Editing an antibody against a Pseudomonas nuclear transport factor 2 family protein

An aspartate in a surface loop is the most distinctive residue of this site, ringed by side chains from both antibody chains. It belongs to the target, a nuclear transport factor 2 family protein from Pseudomonas, whose neighboring helices also meet the binder, an antibody Fv. Every structure and effect described here comes from computational prediction, not measurement.

Target sequence: MKTSHPMIAFLLASLLSCSALADDVTRENAALIQNAFNDQRAGQGGIFQLLADDVVWGVAGNSPVSGTYRSREQFMTEAVKPITDQLATPIVPSVRQIVAQGSLVVAYWDGQATAKDGSRYTNSYSWHMQLKNGRITHVTAFLDTWRLVELMN

Starting design: VH: EVQLVESGGGLVQPGGSLRLSCAASGFSLSLFGIHWVRQAPGKGLEWVAYIKPSVSYTSYADSVKGRFTISADTSKNTAYLQMNSLRAEDTAVYYCARNGDWLALPRGSSSNLFFAYWGQGTLVTVSS VL: DIQMTQSPSSLSASVGDRVTITCRASQSIDDDLAWYQQKPGKAPKLLIYSASNLQSGVPSRFSGSRSGTDFTLTISSLQPEDFATYYCQQYYSAHRTFGQGTKVEIK

A model of the two together, with the target as the first chain:
């Protein structure tokens, strides 16, 4: 029995099928994140609606809100609210780049808002997001923490 | 201990100029903004001007725009109010004041933009 | 600018009285309201921030509350050192504004 051609073709087809599925997952996750940023820019929800209830969110660096939050509720009340309380307008995102591979999506984006004291708040972010079943389960967020210190003082 | 000490008040004729100073200690102007608030004799409080040096931001009450300039020298930890084209209605005690500490606020507080710290005031009298 | 209308402009009370001062904002300001006490010849002193939060070192007889755009400072049992002028102040907008003041005098 010649096993070289049928076995090689089956293995190649299987490898191509796995690669096509990984590309589909990557494309779907990237689109989900891009659409969430578009919704946030339009004032119609946004990225936080994709968080799993038990999300783990790490805010990197050394700021008043830097650290690890272990639920959506904790993150929203202990990190997000203190920031938004200093703002007169929502943060308007402008996505510069989305890079994705499988369950990982990295969004590089700029944000701007007006602070309650009348000054302008600007920052740049890199959010490293893990997705499972269309929900964000883990985030490591990098940003200019000095901008947060300036905003919150 | 946060302290604010105003100086530079005095008697000046209408159309004249005066510069007030607000010397800060116990905190850095590189991290916090300073307000000027005035009180005419027998009258209420009126916000005048604000500077946040960390983001190069200034703002003014309409009553003083174009005549007053707020500035800071963070190396001296001192804010200034340059008052030009003075009028009789500018006669007041001038206080400098600072925002509250956000980190010292209870959870659930909205913002720190109230005046937690005040100087003793310096009197400016504009009279011919 | 957001107008703060304070009432009454003055009141007379005795030691031990319950005193209530009100302040109305011309628009919604959330809880961004502070109360100050000022004695003659002195700088104002912060009593209350965020409408109801007591500043450190302020006696518990002082309290603040909000109903919509109406804010209330209450002194539950007036003491001799409480005779002063009281101001409310909004910090919702960048152009902070004060109420005109309420003078609390001894009866």
């Amino acid at each position: 029995m010649k096993t070289s051609h049928p076995m090689i073709a089956f293995l190649l087809a299987s490898l191509l099928s796995c690669s096509a599925l990984a590309d589909d997952v990557t494309r779907e996750n990237a689109a989900l994140i891009q659409n969430a940023f578009n919704d946030q820019r339009a004032g119609q929800g946004g990225i936080f609606q994709l968080l799993a209830d038990d999300v783990v969110w790490g805010v990197a660096g050394n700021s008043p809100v830097s650290g690890t939050y272990r639920s959506r509720e904790q993150f929203m009340t202990e990190a997000v609210k203190p920031i938004t309380d200093q703002l007169a307008t929502p943060i308007v995102p402008s996505v510069r780049q989305i890079v994705a591979q499988g369950s990982l999506v990295v969004a590089y984006w700029d944000g701007q808002a007006t602070a309650k004291d009348g000054s302008r708040y600007t920052n740049s972010y890199s959010w490293h997001m893990q997705l499972k079943n269309g929900r964000i389960t883990h985030v490591t967020a990098f940003l200019d923490t000095w901008r947060l210190v300036e905003l919150m003082n | 201990e946060v302290q604010l000490v105003e100086s530079g008040g005095g008697l000046v004729q209408p159309g004249g100029s005066l510069r007030l100073s607000c010397a800060a200690s116990g905190f850095s102007l590189s991290l916090f903004g300073i307000h000027w608030v005035r009180q005419a004799p027998g009258k209420g409080l009126e916000w005048v001007a604000y500077i946040k040096p960390s983001v190069s931001y200034t703002s003014y009450a309409d009553s003083v725009k174009g005549r007053f300039t707020i500035s800071a020298d963070t190396s001296k930890n001192t804010a200034y109010l340059q008052m030009n084209s003075l009028r009789a209605e500018d006669t007041a005690v001038y206080y400098c004041a600072r925002n509250g500490d956000w980190l010292a606020l209870p959870r659930g507080s909205s913002s720190n933009l109230f005046f937690a710290y005040w100087g003793q005031g310096t009197l400016v009298t504009v009279s011919s | 600018d957001i107008q703060m209308t304070q009432s009454p402009s003055s009141l007379s009370a005795s030691v031990g009285d319950r005193v209530t001062i009100t302040c109305r904002a011309s628009q919604s300001i959330d809880d961004d309201l502070a109360w100050y006490q000022q004695k003659p010849g002195k700088a104002p002193k912060l009593l209350i921030y965020s409408a109801s939060n007591l500043q450190s070192g302020v006696p518990s007889r002082f309290s603040g509350s909000r109903s919509g755009t109406d804010f209330t400072l209450t002194i539950s049992s007036l003491q001799p050192e409480d005779f002063a002028t009281y101001y409310c102040q909004q910090y919702y907008s960048a152009h902070r504004t004060f109420g005109q003041g309420t003078k609390v005098e001894i009866k």

Numbering runs sequentially along each chain, and the aspartate is target Asp117. Each mutant is made from, and compared with, the running best, initially the starting design.

We begin with heavy-chain p.Trp102Asp/p.Ser110Arg, both in CDR-H3. Trp102 rests against target Pro64, Pro82 and Met152, while Ser110 grazes Asp85 and Gln86. Bearing these substitutions, the binder is predicted to bind far less strongly, and no reliable pose emerges. A carboxylate probably suits that nonpolar patch poorly, though Arg110 may share the blame.

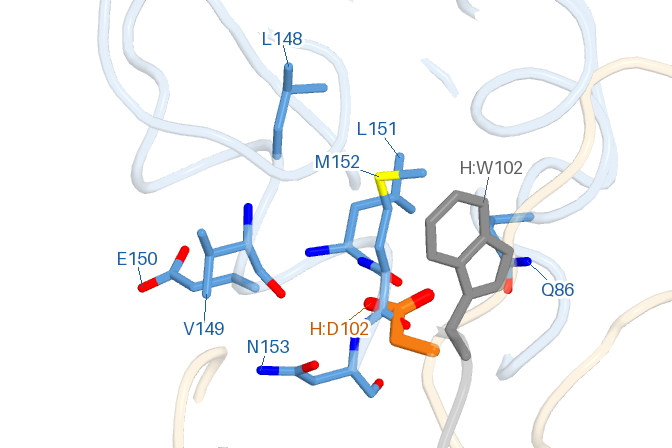
Heavy-chain p.Trp102Asp laid onto the earlier pose near target Gln86 and Leu148 to Asn153, with the old side chain gray, the new one orange and target residues blue. In every panel, a dashed line is a polar contact in that particular model; the text goes by what most predictions agree on, which may be fewer bonds.

Heavy-chain p.Lys52Arg changes a CDR-H2 lysine that forms a salt bridge with target Asp117 and hydrogen-bonds to the Glu150 backbone. The predicted effect on binding is unfavorable. Arginine keeps these interactions and also reaches the Asn153 backbone, so the contacts do not explain the decline.

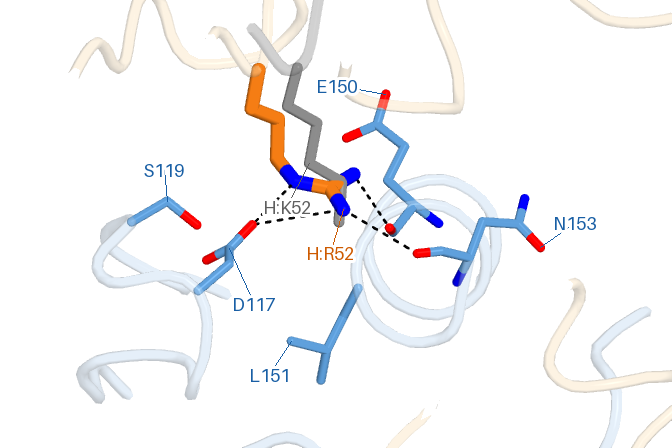
Heavy-chain p.Lys52Arg with target Asp117, Ser119, Glu150, Leu151 and Asn153.

In heavy-chain p.Arg107Leu/p.Asn112Gly, the original arginine pairs with target Glu78, and the asparagine brushes Gln86, Met152 and Asn153. The pair appears severely detrimental to predicted binding. No dependable pose remains, and either edit could be responsible; glycine, for instance, may loosen CDR-H3.

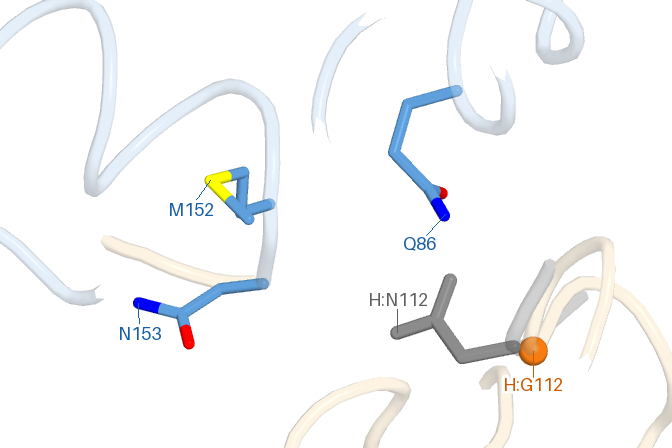
Heavy-chain p.Asn112Gly with target Gln86, Met152 and Asn153.

Next comes heavy-chain p.Tyr50Trp/p.Ser109Ala. Tyr50 lies against target Asp117 and hydrogen-bonds to it, whereas Ser109 only skims Lys81 and Asp85. The expected affinity trails far behind that of the running best, and the binder cannot be placed with confidence. Tryptophan is bulkier and lacks tyrosine's hydroxyl, a plausible cause that this pairing cannot isolate.

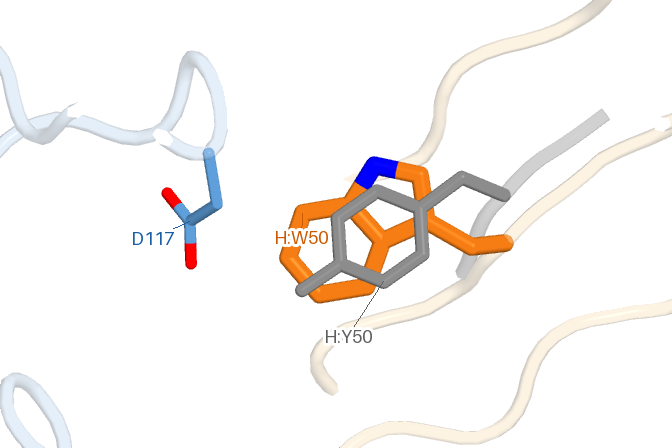
Heavy-chain p.Tyr50Trp with target Asp117.

Heavy-chain p.Ser110Gln/p.Leu113Phe alters the serine near target Asp85 and Gln86, along with a leucine nestled against Lys116 and Asp117. The binding outlook is likely very negative, again without a trustworthy pose. Both side chains grow, so crowding at either position is possible.

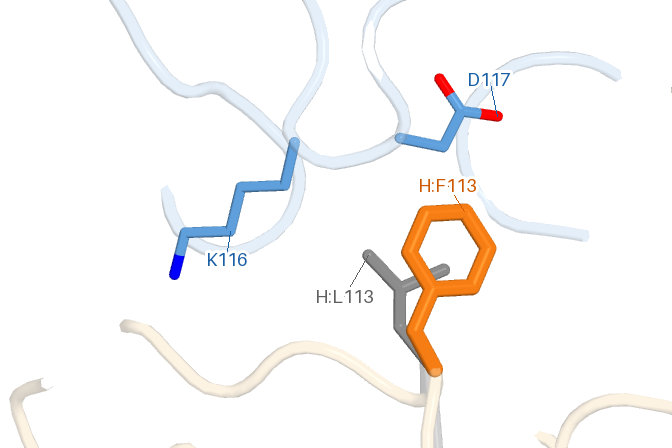
Heavy-chain p.Leu113Phe laid onto the earlier pose beside target Lys116 and Asp117.

Heavy-chain p.Arg107Glu reverses the charge of the residue that forms a salt bridge with target Glu78. With this substitution, the binder is expected to bind much less strongly, and its placement becomes uncertain. Repulsion between the carboxylates is a reasonable inference.

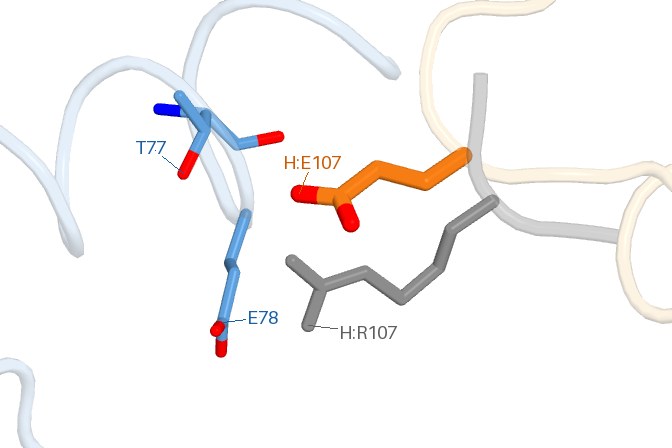
Heavy-chain p.Arg107Glu laid onto the earlier pose beside target Thr77 and Glu78.

Heavy-chain p.Ser54Ile comes with light-chain p.Ser93Phe. Ser54 sits against target Glu150, and Ser93 makes only glancing contact with Lys116. The computed effect is strongly unfavorable, with no credible pose. A branched, nonpolar isoleucine may fit badly beside the glutamate, although neither edit is tested alone.

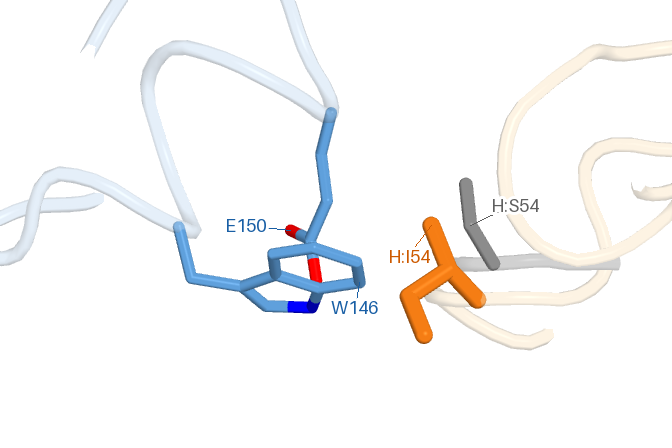
Heavy-chain p.Ser54Ile with target Trp146 and Glu150.

Heavy-chain p.Tyr57Asn accompanies light-chain p.Ala94Phe. Tyr57 covers target Gly118 and Ser119, while Ala94 touches Asp117. The combination appears detrimental to modelled binding. Asn57 hydrogen-bonds to Asp117 and Phe94 leans on it, but the pose shifts. Heavy-chain Trp102 trades Pro82 for Val65 and Leu148, and target Lys116 loses both heavy-chain Leu113 and its salt bridge with light-chain Asp32. That rearrangement may outweigh the new hydrogen bonds.

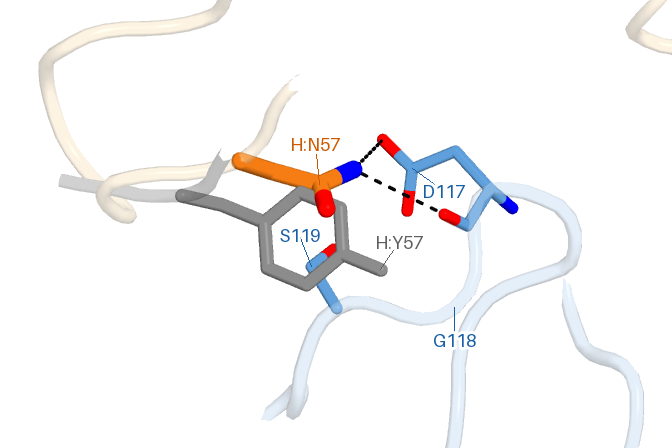
Heavy-chain p.Tyr57Asn with target Asp117, Gly118 and Ser119.

Heavy-chain p.Asn99Arg replaces a CDR-H3 residue that has no persistent contact with the target. The predicted affinity exceeds that of the running best, and this mutant takes its place. Arg99 hydrogen-bonds to target Gln86 and the backbones of Leu151 and Asn153, and rests against Asn153. The heavy-chain Ser109 backbone also gains a hydrogen bond to Lys81. Arginine's length and positive charge probably suit the end of this helix, where backbone carbonyls lack partners.

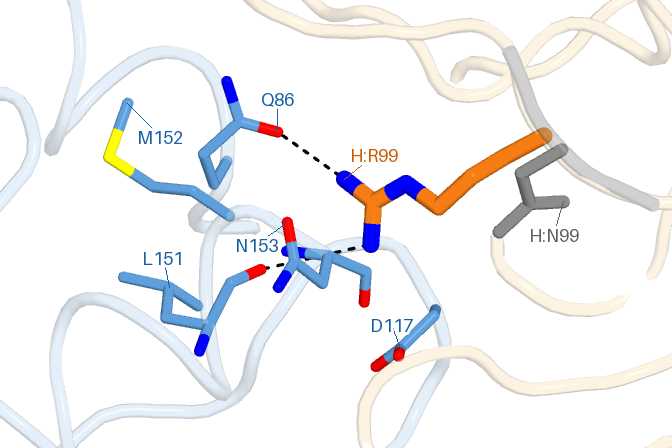
Heavy-chain p.Asn99Arg with target Gln86, Asp117, Leu151, Met152 and Asn153.

Heavy-chain p.Tyr57Phe removes the hydroxyl from a tyrosine that covers target Gly118 and Ser119 and now hydrogen-bonds to the Gly118 backbone. The binding outlook is likely neutral, so the running best stands. Phenylalanine gives up the hydrogen bond but keeps the packing, suggesting that the hydroxyl contributes little.

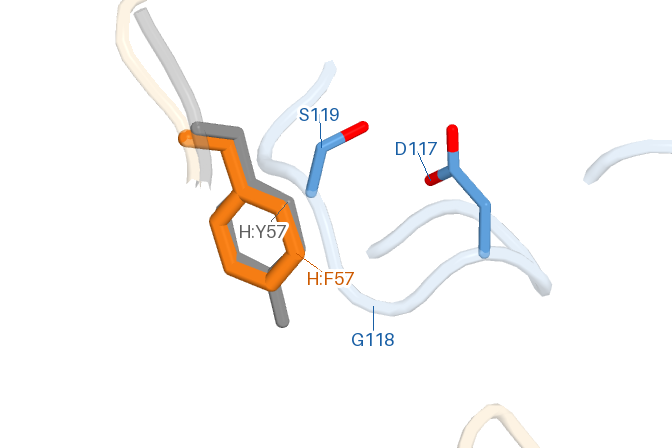
Heavy-chain p.Tyr57Phe with target Asp117, Gly118 and Ser119.

Heavy-chain p.Trp102Phe is paired with light-chain p.Ala94Lys. Trp102 contacts target Pro64, Pro82 and Met152; Ala94 touches Asp117 and shares a backbone hydrogen bond with Lys116. Bearing these substitutions, the binder is predicted to bind about as strongly as before, and neither is kept. Phe102 covers the same patch, so a smaller aromatic ring seems sufficient. Lys94 loses the backbone bond and lies along Asp117 and Gly118 without forming a salt bridge.

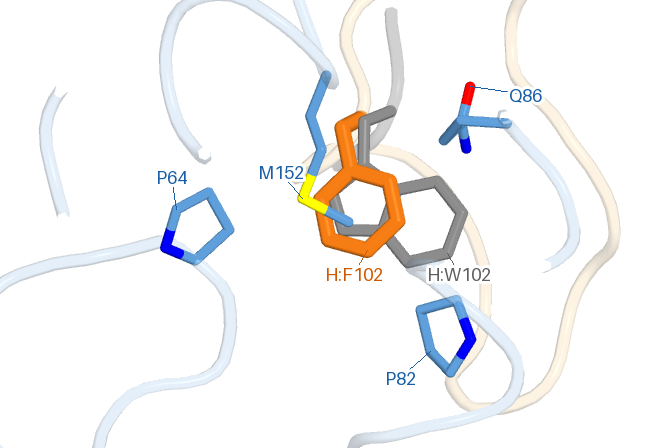
Heavy-chain p.Trp102Phe with target Pro64, Pro82, Gln86 and Met152.

Heavy-chain p.Arg107Pro/p.Ser111Gly replaces the partner of target Glu78 and a serine resting on Asp85. Essentially no effect on binding is predicted, and the running best stays. Pro107 makes no lasting contact, and Gly111 only grazes Asp85 and Gln86. The salt bridge thus seems dispensable, at least with Arg99 and Gly111 present, so its loss alone may not explain the earlier results at position 107.

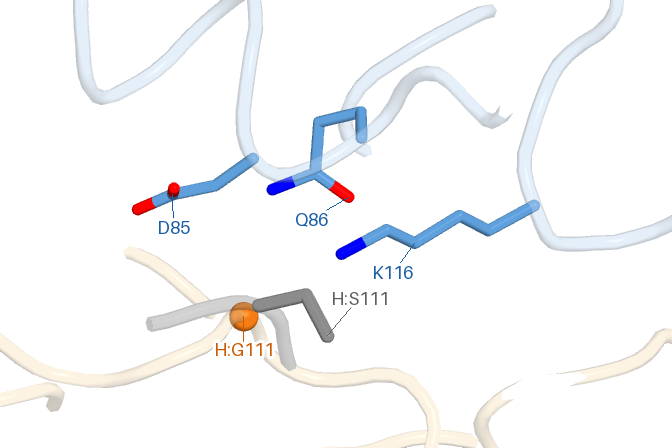
Heavy-chain p.Ser111Gly with target Asp85, Gln86 and Lys116.

Heavy-chain p.Tyr57Phe returns, now with light-chain p.Asp32Phe. Tyr57 packs and hydrogen-bonds as before, and Asp32, in CDR-L1, forms a salt bridge with target Lys116. The pair appears beneficial to predicted binding and is carried forward. Phe57 still covers Gly118 and Ser119, while Phe32 settles against Asp85 and Lys116. Light-chain Tyr92 joins it on Lys116, and heavy-chain Asn112 hydrogen-bonds to Gln86, though Ser109 loses its bond to Lys81. Since Phe57 alone is neutral, Phe32 probably supplies the gain, perhaps by covering lysine's hydrocarbon stem and removing a negative charge near Asp85.

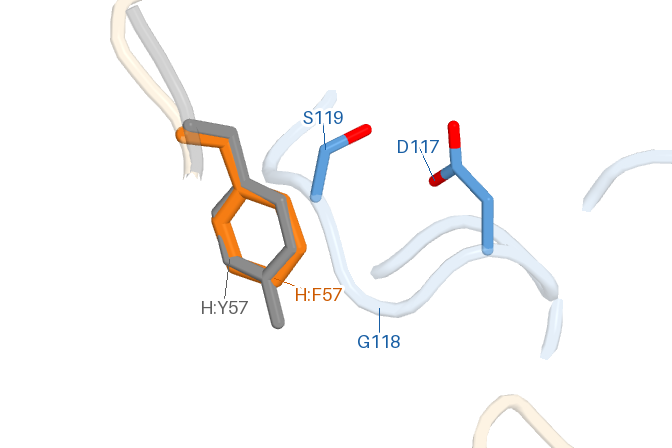
Heavy-chain p.Tyr57Phe with target Asp117, Gly118 and Ser119.

Heavy-chain p.Ser111Gly is combined with light-chain p.Ser93Phe. Ser111 rests on target Asp85, and Ser93 skims Lys116. The computed affinity exceeds that of the running best, so both edits are kept. Gly111 only brushes Asp85 and Gln86, and Phe93 still hardly meets Lys116, so the contacts leave the gain unexplained. Phe93 is evidently tolerated here, which casts suspicion on Ile54 in the earlier pairing.

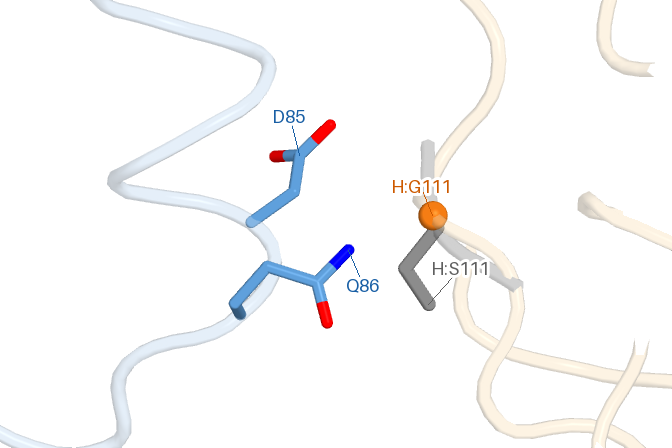
Heavy-chain p.Ser111Gly with target Asp85 and Gln86.

This mutant is the overall best, carrying heavy-chain p.Tyr57Phe/p.Asn99Arg/p.Ser111Gly and light-chain p.Asp32Phe/p.Ser93Phe. Its interface is modelled with confidence, and its predicted binding is far better than the starting design's.

Final design: VH: EVQLVESGGGLVQPGGSLRLSCAASGFSLSLFGIHWVRQAPGKGLEWVAYIKPSVSFTSYADSVKGRFTISADTSKNTAYLQMNSLRAEDTAVYYCARRGDWLALPRGSSGNLFFAYWGQGTLVTVSS VL: DIQMTQSPSSLSASVGDRVTITCRASQSIDDFLAWYQQKPGKAPKLLIYSASNLQSGVPSRFSGSRSGTDFTLTISSLQPEDFATYYCQQYYFAHRTFGQGTKVEIK

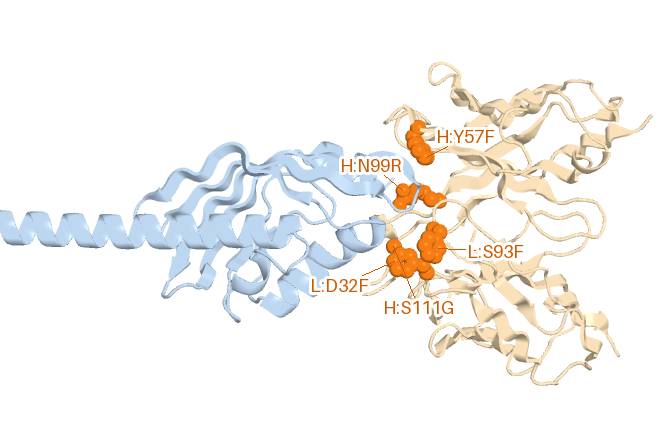
The whole final complex, with the target pale blue, the binder pale orange and side chains that differ from the start as orange spheres.

For this target, the predictions favor heavy-chain Tyr50 and Lys52 around Asp117, and a long, positive hydrogen-bond donor, heavy-chain Arg99, reaching Gln86 and the Leu151 and Asn153 backbones. They also favor aromatic rings at heavy-chain 102 against Pro64 and Met152, at heavy-chain 57 over Gly118 and Ser119, and at light-chain 32 against Lys116 and Asp85. They disfavor glutamate at heavy-chain 107, facing Glu78, and arginine at heavy-chain 52. Less certainly, because these edits come in pairs, they argue against aspartate at heavy-chain 102, glycine at 112, and larger side chains at 50, 54, 110 and 113.